Biochemist: The target is the pyocin activator protein PrtN: MALPSEPTTRSLLAEKFNYQPFIPLVEVAELLFGMSATTIKRKAAQQDLPFPVVRLSGSQKSPWLVSFDDLVKFVERKRLQNEKIWKKNNGSRRVSFRY

The starting antibody Fv, numbered sequentially along its heavy (HC) and light (LC) chains, is: VH: EVQLVQSGAEVKKPGSSVKVSCKASGGTSKKYLVSWVRQAPGQGLEWMGGIIPIIEYPNYAQKFQGRVTITADESTSTAYMELSSLRSEDTAVYYCARWVVSEDSLTISWGQGTLVTVSS VL: NFMLTQPHSVSESPGKTVTISCTRSSGSIGDAYVYWYQQRPGSAPTTVIYRFDERASGVPDRFSGSIDSSSNSASLTISGLKTEDEADYYCQSADISTRTYVFGGGTKLTVL

Here is the predicted structure of the unmutated complex.
Amino acid sequence: MALPSEPTTRSLLAEKFNYQPFIPLVEVAELLFGMSATTIKRKAAQQDLPFPVVRLSGSQKSPWLVSFDDLVKFVERKRLQNEKIWKKNNGSRRVSFRY
Amino acid sequence: EVQLVQSGAEVKKPGSSVKVSCKASGGTSKKYLVSWVRQAPGQGLEWMGGIIPIIEYPNYAQKFQGRVTITADESTSTAYMELSSLRSEDTAVYYCARWVVSEDSLTISWGQGTLVTVSS
Amino acid sequence: NFMLTQPHSVSESPGKTVTISCTRSSGSIGDAYVYWYQQRPGSAPTTVIYRFDERASGVPDRFSGSIDSSSNSASLTISGLKTEDEADYYCQSADISTRTYVFGGGTKLTVL
């Protein structure tokens, strides 16, 4: 009997977003940040987001998209930031024989 | 539609902790946010914090930072809110709310509430 | 961060129209979605409006939501008031910079 493999960040996110290579930014924005569609469109046009975004055409009616790969990179950066914060706060306790 | 069932009422002493669970049943969506909201007797709704489980990075209201811990277990579709260093003013009904985002819609479902009474 | 200010109470007669305001103290009301909840005594809240103006499933079309950038506010409008509409109503929005949420203080609607 084969043991199930652990999911990776990529496989978990792929399942959540139905394995799409590009994801509508408005769905991501509400889920991750609570932003209205108006705000996310403004921030996308200003490139004022923590990941790159694109439109398939230059029309203002074209939806903004984020690539699945860039979303994975963002999630991994947040995981690493949290790990560093955790280690800083708890590493002093673990490595400090003085305390 | 998704049903949210919370753990039962609790009576706690000041200085202790409480952990409330919120289990989703009947739903299958994985794109969601769990929010925790409390309501003291005769008062309004107060947001405590929330978590997007796939990201594993909760956010808390400043008032509760350091006392609240919100977690989720995807395998059981259950979220948890733990409030420590309880005081009498923490006596309230605690609600979970599940925000499910789909292609063209948003659904916000509420749990039934959990009364936590903090008395000496 | 910011506050959402609602009137403490409003009242109106059956069949009439009431508007409950929700004014944002700083930042733009349009920056983050506004949600509206109804809560009857002794009950959990239920969602009436999400994303500024979208009615939740099962909510009558006499309920509507809107925002107004000039007054920096959101509004819940209930036309054709019925006695069953008597409840507390809360608005909610987000502080997008901190990813935290804020509730308004709540409005008690009385239908006389």

Structural biologist: Every structure and binding effect we discuss is computed, not measured.

Biochemist: Would HC Leu33Phe with LC Arg51Thr help or hurt the interaction?

Structural biologist: Hurt, by prediction. HC Leu33 only grazes target Leu31, while LC Arg51 forms a salt bridge with target Glu30. The variant cannot be placed reliably on the target. Losing the charge pair is a plausible cause, but neither edit is tested alone.

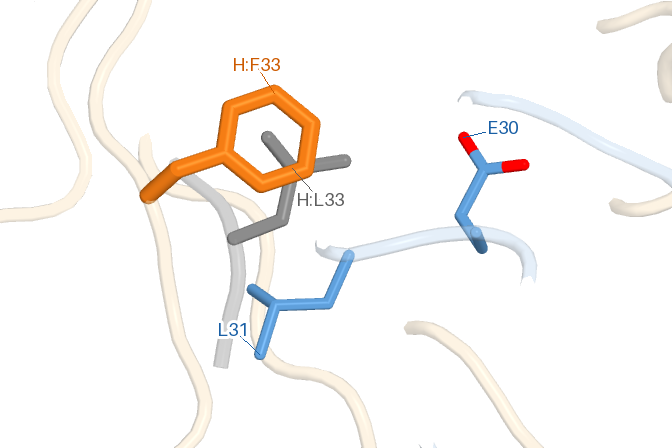
HC Leu33Phe near target Glu30 and Leu31, with the old side chain gray, the new one orange and target residues blue. These views use one predicted model apiece and draw its polar contacts as dashes; the text goes by what most predictions agree on, which may be fewer bonds.

Biochemist: Is HC Ile55Phe a gain-of-affinity substitution?

Structural biologist: Yes, predicted affinity improves, and this becomes the working design. In CDR-H2, isoleucine scarcely reaches target Leu32, whereas phenylalanine rests against target Leu32, Leu71 and Val75. The longer side chain probably fills this hydrophobic patch between helices better.

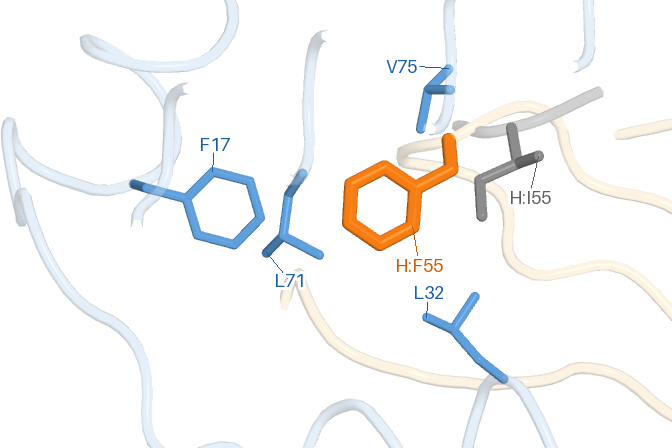
HC Ile55Phe with target Leu32, Leu71 and Val75.

Biochemist: Is the LC Ala94Asn variant a stronger binder than the working design, or a weaker one?

Structural biologist: A stronger one, as modelled, so the edit stays. This CDR-L3 residue keeps its contact with target Gly34 and adds Phe33, perhaps through its extra reach. Elsewhere, HC Leu33 settles against target Leu31, and HC Tyr57 against target Val75.

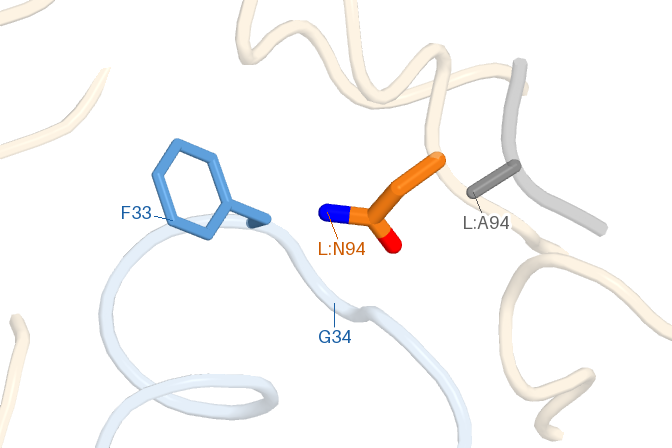
LC Ala94Asn beside target Phe33 and Gly34.

Biochemist: If LC Ala32Asn were made, would you call the result stronger or weaker?

Structural biologist: Much weaker in the prediction, so it is dropped. Alanine, in CDR-L1, skims the target's Gly34 to Ser36 loop, and asparagine hydrogen-bonds to the Gly34 backbone. But the binder shifts, losing contacts with target Phe33, Leu71 and Val75, which may outweigh the new bond.

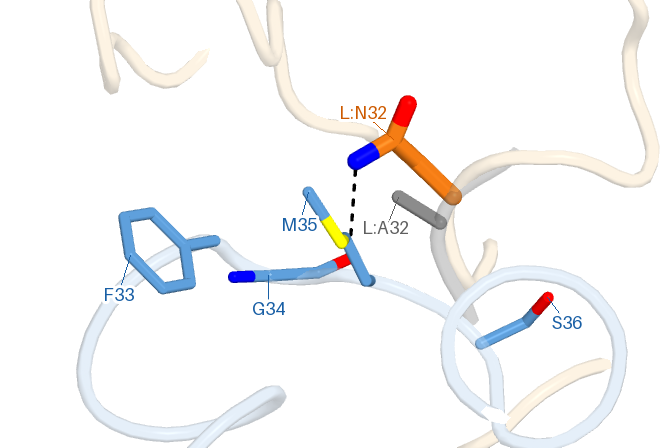
LC Ala32Asn along target Phe33, Gly34, Met35 and Ser36.

Biochemist: Would LC Asn94Gly help or hurt?

Structural biologist: It is predicted to hurt, so asparagine remains. Without a side chain, the position loses its hold on target Phe33 and Gly34. LC Arg99 also loses a hydrogen bond to the backbone of target Leu32.

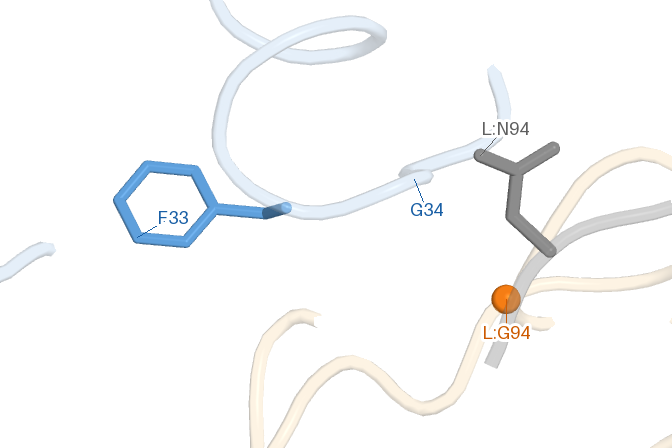
LC Asn94Gly beside target Phe33 and Gly34.

Biochemist: Do HC Glu56Trp, HC Tyr57Asp, LC Tyr35Arg and LC Arg51His together gain affinity?

Structural biologist: No, computed affinity falls sharply, and none is kept. Both LC positions still engage target Glu30, but the binder moves. HC residue 56 trades target Leu3 for Arg79, Glu83 and Phe97. HC Tyr57 lies against target Leu32, Val75 and Lys78, whereas aspartate bonds to target Asn82. Replacing a ring with a charge beside that greasy surface may be costly, though the edits cannot be separated.

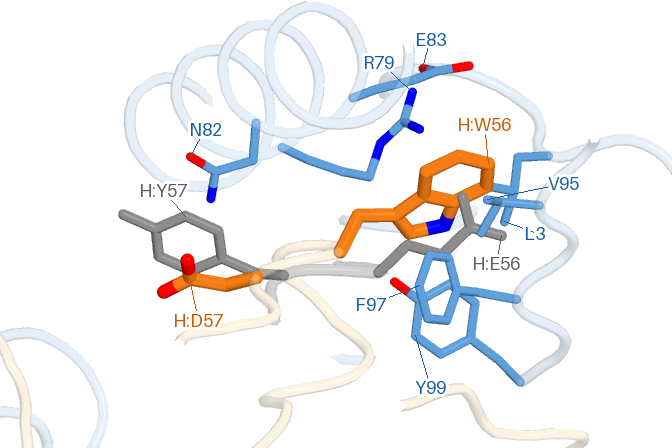
HC Glu56Trp and Tyr57Asp near target Arg79, Asn82, Glu83 and Phe97, with the old binder laid onto the new pose.

Biochemist: Which better describes LC Asn94Asp, stronger or weaker?

Structural biologist: Weaker, by prediction, so it is set aside. Aspartate keeps target Gly34 but loses Phe33, and the pose changes. Since it matches asparagine in size, the likely trouble is a negative charge, or the missing amide, beside these uncharged residues.

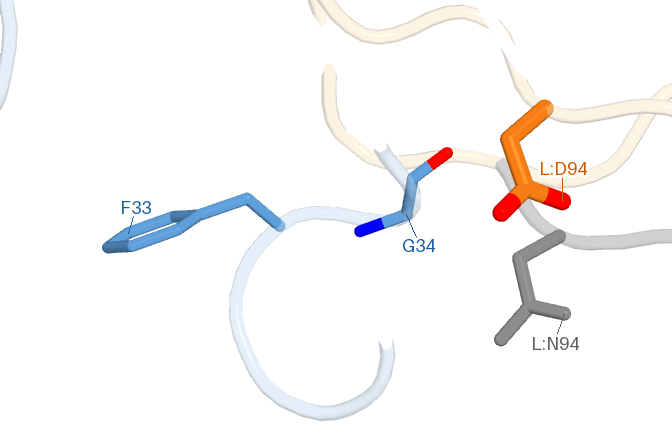
LC Asn94Asp beside target Phe33 and Gly34.

Biochemist: With HC Lys30Arg, would you expect a stronger or weaker binder?

Structural biologist: Neither; predicted binding is comparable, and lysine stays. Here this CDR-H1 lysine has no lasting contact. Arginine leans on target Lys16 and hydrogen-bonds to its backbone, without evident benefit.

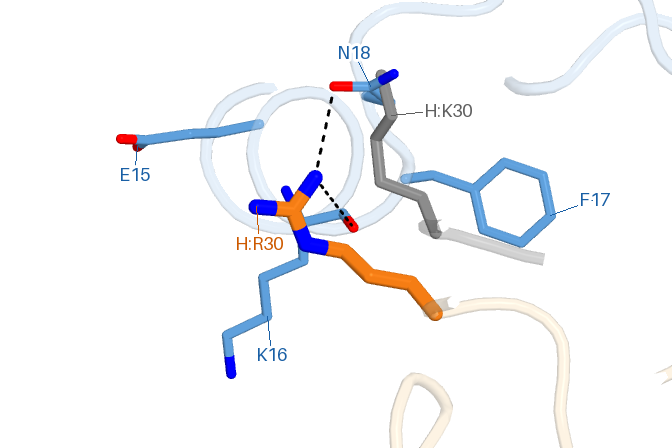
HC Lys30Arg near target Glu15, Lys16, Phe17 and Asn18.

Biochemist: Would HC Phe55Leu with HC Glu56Asp help or hurt?

Structural biologist: Neither, really, in the model, so the working design stands. Leucine keeps target Val75 but lets go of Leu71, and aspartate lacks glutamate's contact with target Leu3. A smaller hydrophobic residue seems tolerable at HC position 55.

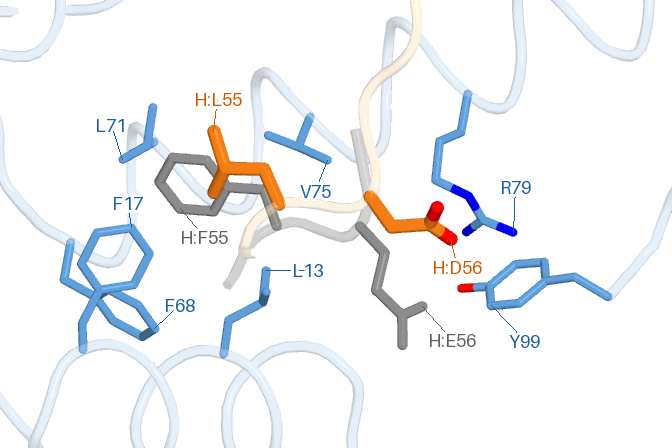
HC Phe55Leu and Glu56Asp with target Phe68, Leu71, Val75 and Arg79.

Biochemist: Is HC Phe55Asn plus HC Ser102Asn a gain in affinity?

Structural biologist: No, predicted affinity drops greatly, and both are discarded. HC Asn55 only brushes target Val75 and Arg79, and in CDR-H3, position 102 loses its faint touch on target Glu27. The binder shifts, pulling HC Tyr57 off target Leu32, Val75 and Lys78. I suspect the polar amide suits the hydrophobic patch poorly, though that edit is not isolated.

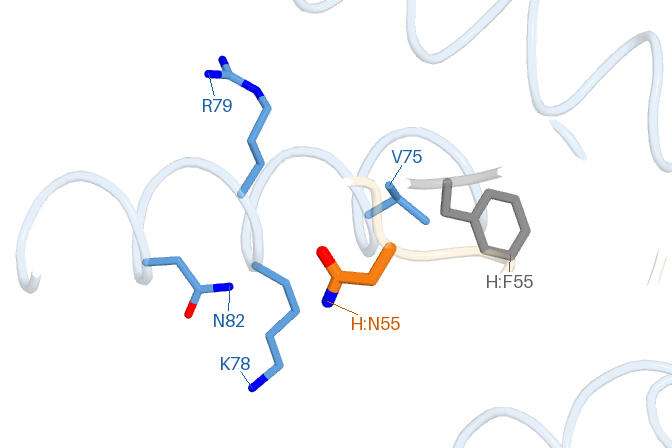
HC Phe55Asn near target Val75, Lys78 and Arg79, with the old binder laid onto the new pose.

Biochemist: Is the HC Ser102His variant stronger or weaker than the working design?

Structural biologist: Neither; it is expected to bind equivalently and is not adopted. Histidine, like serine, hardly meets target Glu27, suggesting this side chain contributes little.

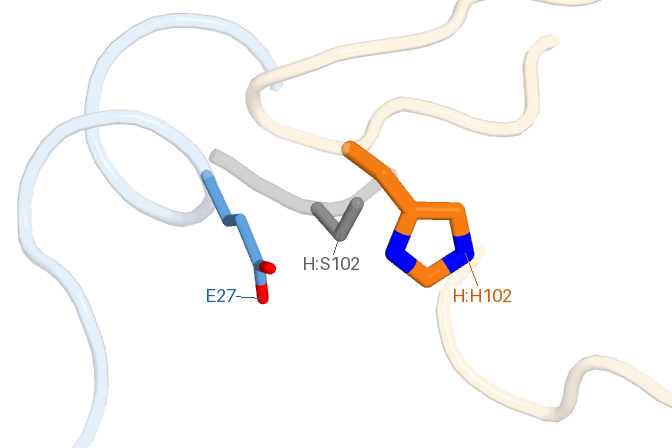
HC Ser102His beside target Glu27.

Biochemist: If HC Tyr32Ile, HC Leu106Gln, LC Asp31His and LC Tyr35Phe were made, would the result be stronger or weaker?

Structural biologist: Far weaker, as computed, so none carries forward. No dependable pose emerges, leaving only the old contacts to reason from. Both HC residues are marginal to the interface, while LC Asp31 has backbone hydrogen bonds with target Ser36. LC Tyr35 bonds to target Glu30 through a hydroxyl that phenylalanine lacks, which is one possible cost.

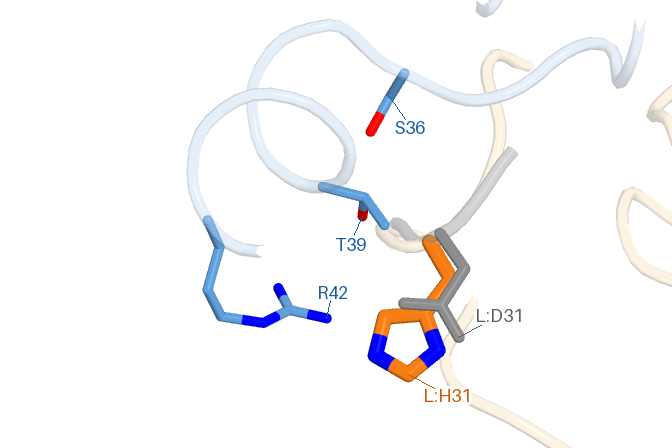
LC Asp31His near target Ser36, Thr39 and Arg42, with the variant laid onto the earlier design's pose.

Biochemist: Would LC Asp31Ser alone help or hurt?

Structural biologist: Hurt badly, the prediction says, so aspartate stays. Serine preserves the backbone bonds with target Ser36 and adds one with Thr39, so local contacts don't explain it. The pose shifts, however, and CDR-H2 loses contacts with target Leu32, Leu71 and Val75. Aspartate pairs with target Arg42 in the starting design, so its charge might help orient the binder.

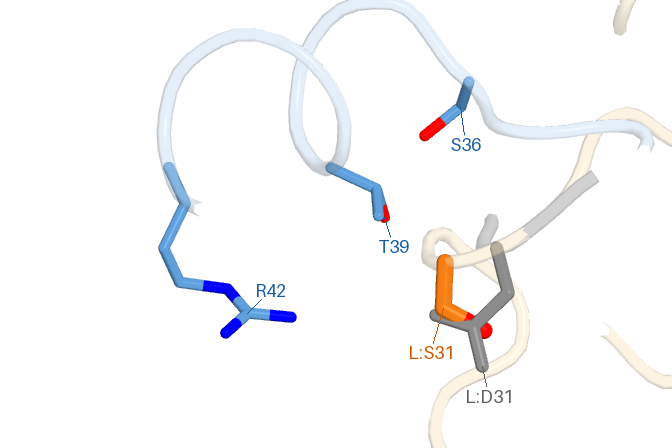
LC Asp31Ser with target Ser36, Thr39 and Arg42.

Biochemist: Do HC Ile52Val, HC Glu56Asp, LC Ala32Asn and LC Ile96Ser raise affinity?

Structural biologist: Yes, modelled affinity improves, and all four enter the working design. HC Val52 retains isoleucine's contacts with target Leu31 and Leu32, and HC residue 56 exchanges target Leu3 for a salt bridge with Arg79. LC Asn32 bonds to the backbone of target Phe33 and Gly34. LC Ser96 gives up packing against target Phe33 and Met35 for a bond to the Phe33 backbone. LC Ala32Asn alone is strongly unfavorable, so perhaps the smaller serine makes room for it, but no single edit can take the credit.

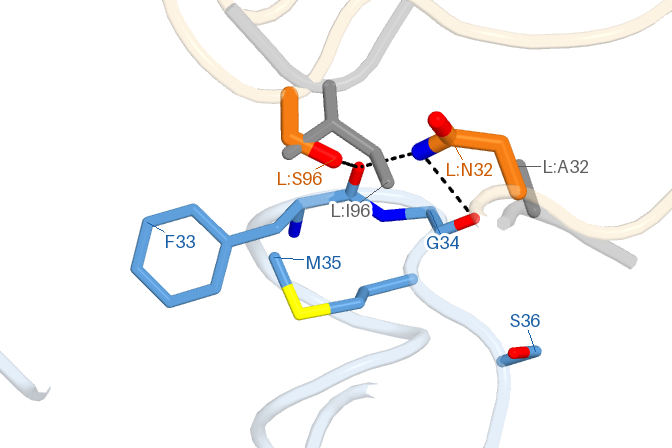
LC Ala32Asn and Ile96Ser along target Phe33, Gly34, Met35 and Ser36.

Biochemist: Which describes HC Phe55Leu with HC Leu106Val, a stronger binder or a weaker one?

Structural biologist: A stronger one, by prediction, and both are kept. HC residue 55 loses target Leu13 and a backbone bond with Arg79, but adds target Phe68 and Val72 to Leu71 and Val75. HC residue 106 still only grazes target Glu30. Leucine appears better seated than in its earlier, neutral variant, though the valine may also matter.

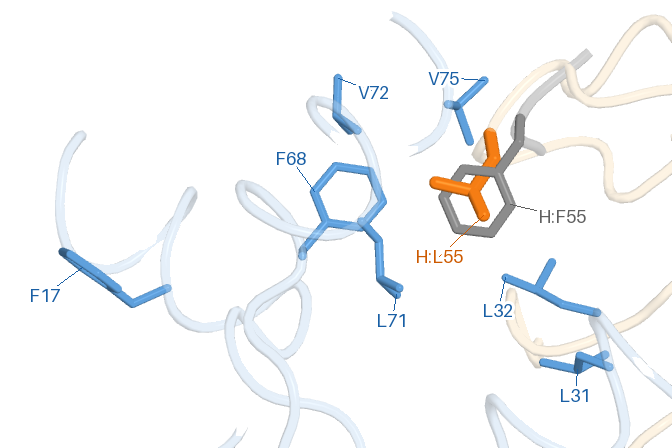
HC Phe55Leu among target Phe68, Leu71, Val72 and Val75.

Biochemist: With HC Leu55Ile, HC Asp56Gly, LC Asn32Ser and LC Glu54Lys, would you call the result stronger or weaker?

Structural biologist: Much weaker, as predicted, so none is retained. HC Ile55 touches target Leu32 instead of the helix spanning Phe68 to Val75, and HC Gly56 forfeits the bridge to target Arg79. LC Ser32 bonds to target Gly34 but no longer Phe33, while LC residue 54 has no stable contact either way. HC Tyr57 also loses its hydrophobic contacts, so disruption of CDR-H2 is a likely contributor.

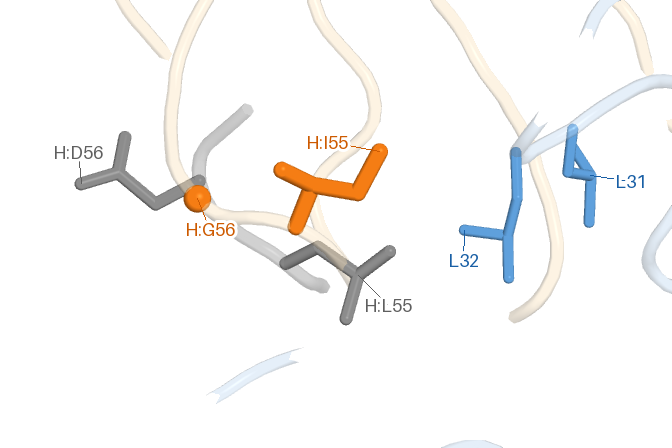
HC Leu55Ile and Asp56Gly near target Leu31 and Leu32, with the old binder laid onto the new pose.

Biochemist: Which design is best overall?

Structural biologist: The one carrying HC Ile52Val, Ile55Leu, Glu56Asp and Leu106Val, with LC Ala32Asn, Ala94Asn and Ile96Ser. It is predicted to bind far better than the start, with a confidently modelled interface: VH: EVQLVQSGAEVKKPGSSVKVSCKASGGTSKKYLVSWVRQAPGQGLEWMGGIVPILDYPNYAQKFQGRVTITADESTSTAYMELSSLRSEDTAVYYCARWVVSEDSVTISWGQGTLVTVSS VL: NFMLTQPHSVSESPGKTVTISCTRSSGSIGDNYVYWYQQRPGSAPTTVIYRFDERASGVPDRFSGSIDSSSNSASLTISGLKTEDEADYYCQSNDSSTRTYVFGGGTKLTVL

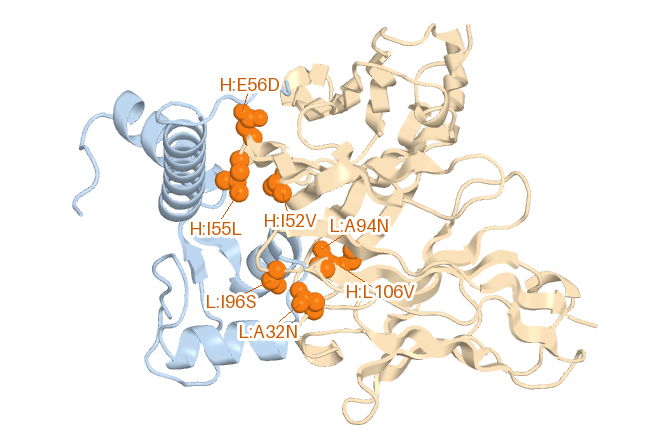
The whole final complex, target pale blue and binder pale orange, with side chains that differ from the start as orange spheres.

Biochemist: What does this target want from a binder?

Structural biologist: The predictions favor hydrophobic cover over target Leu32 and the Phe68 to Val75 helix: leucine or phenylalanine at HC 55, supported by HC Tyr57, with HC Asp56 pairing with target Arg79 alongside.

Around target Phe33 to Ser36, they favor compact polar residues: LC Asp31, LC Asn94 and, in combination, LC Asn32 and Ser96 bonding to the backbone. Target Glu30 is met by LC Tyr35's hydroxyl and LC Arg51's charge, and target Glu27 by HC Lys31.

They disfavor isoleucine at HC 55, serine at LC 31, and glycine or aspartate at LC 94. Variants that put small polar residues at HC 55 or 57, or alter target Glu30's LC partners, also fare poorly, though always with other edits present. Above all, they warn against gaining a hydrogen bond at the expense of hydrophobic packing elsewhere.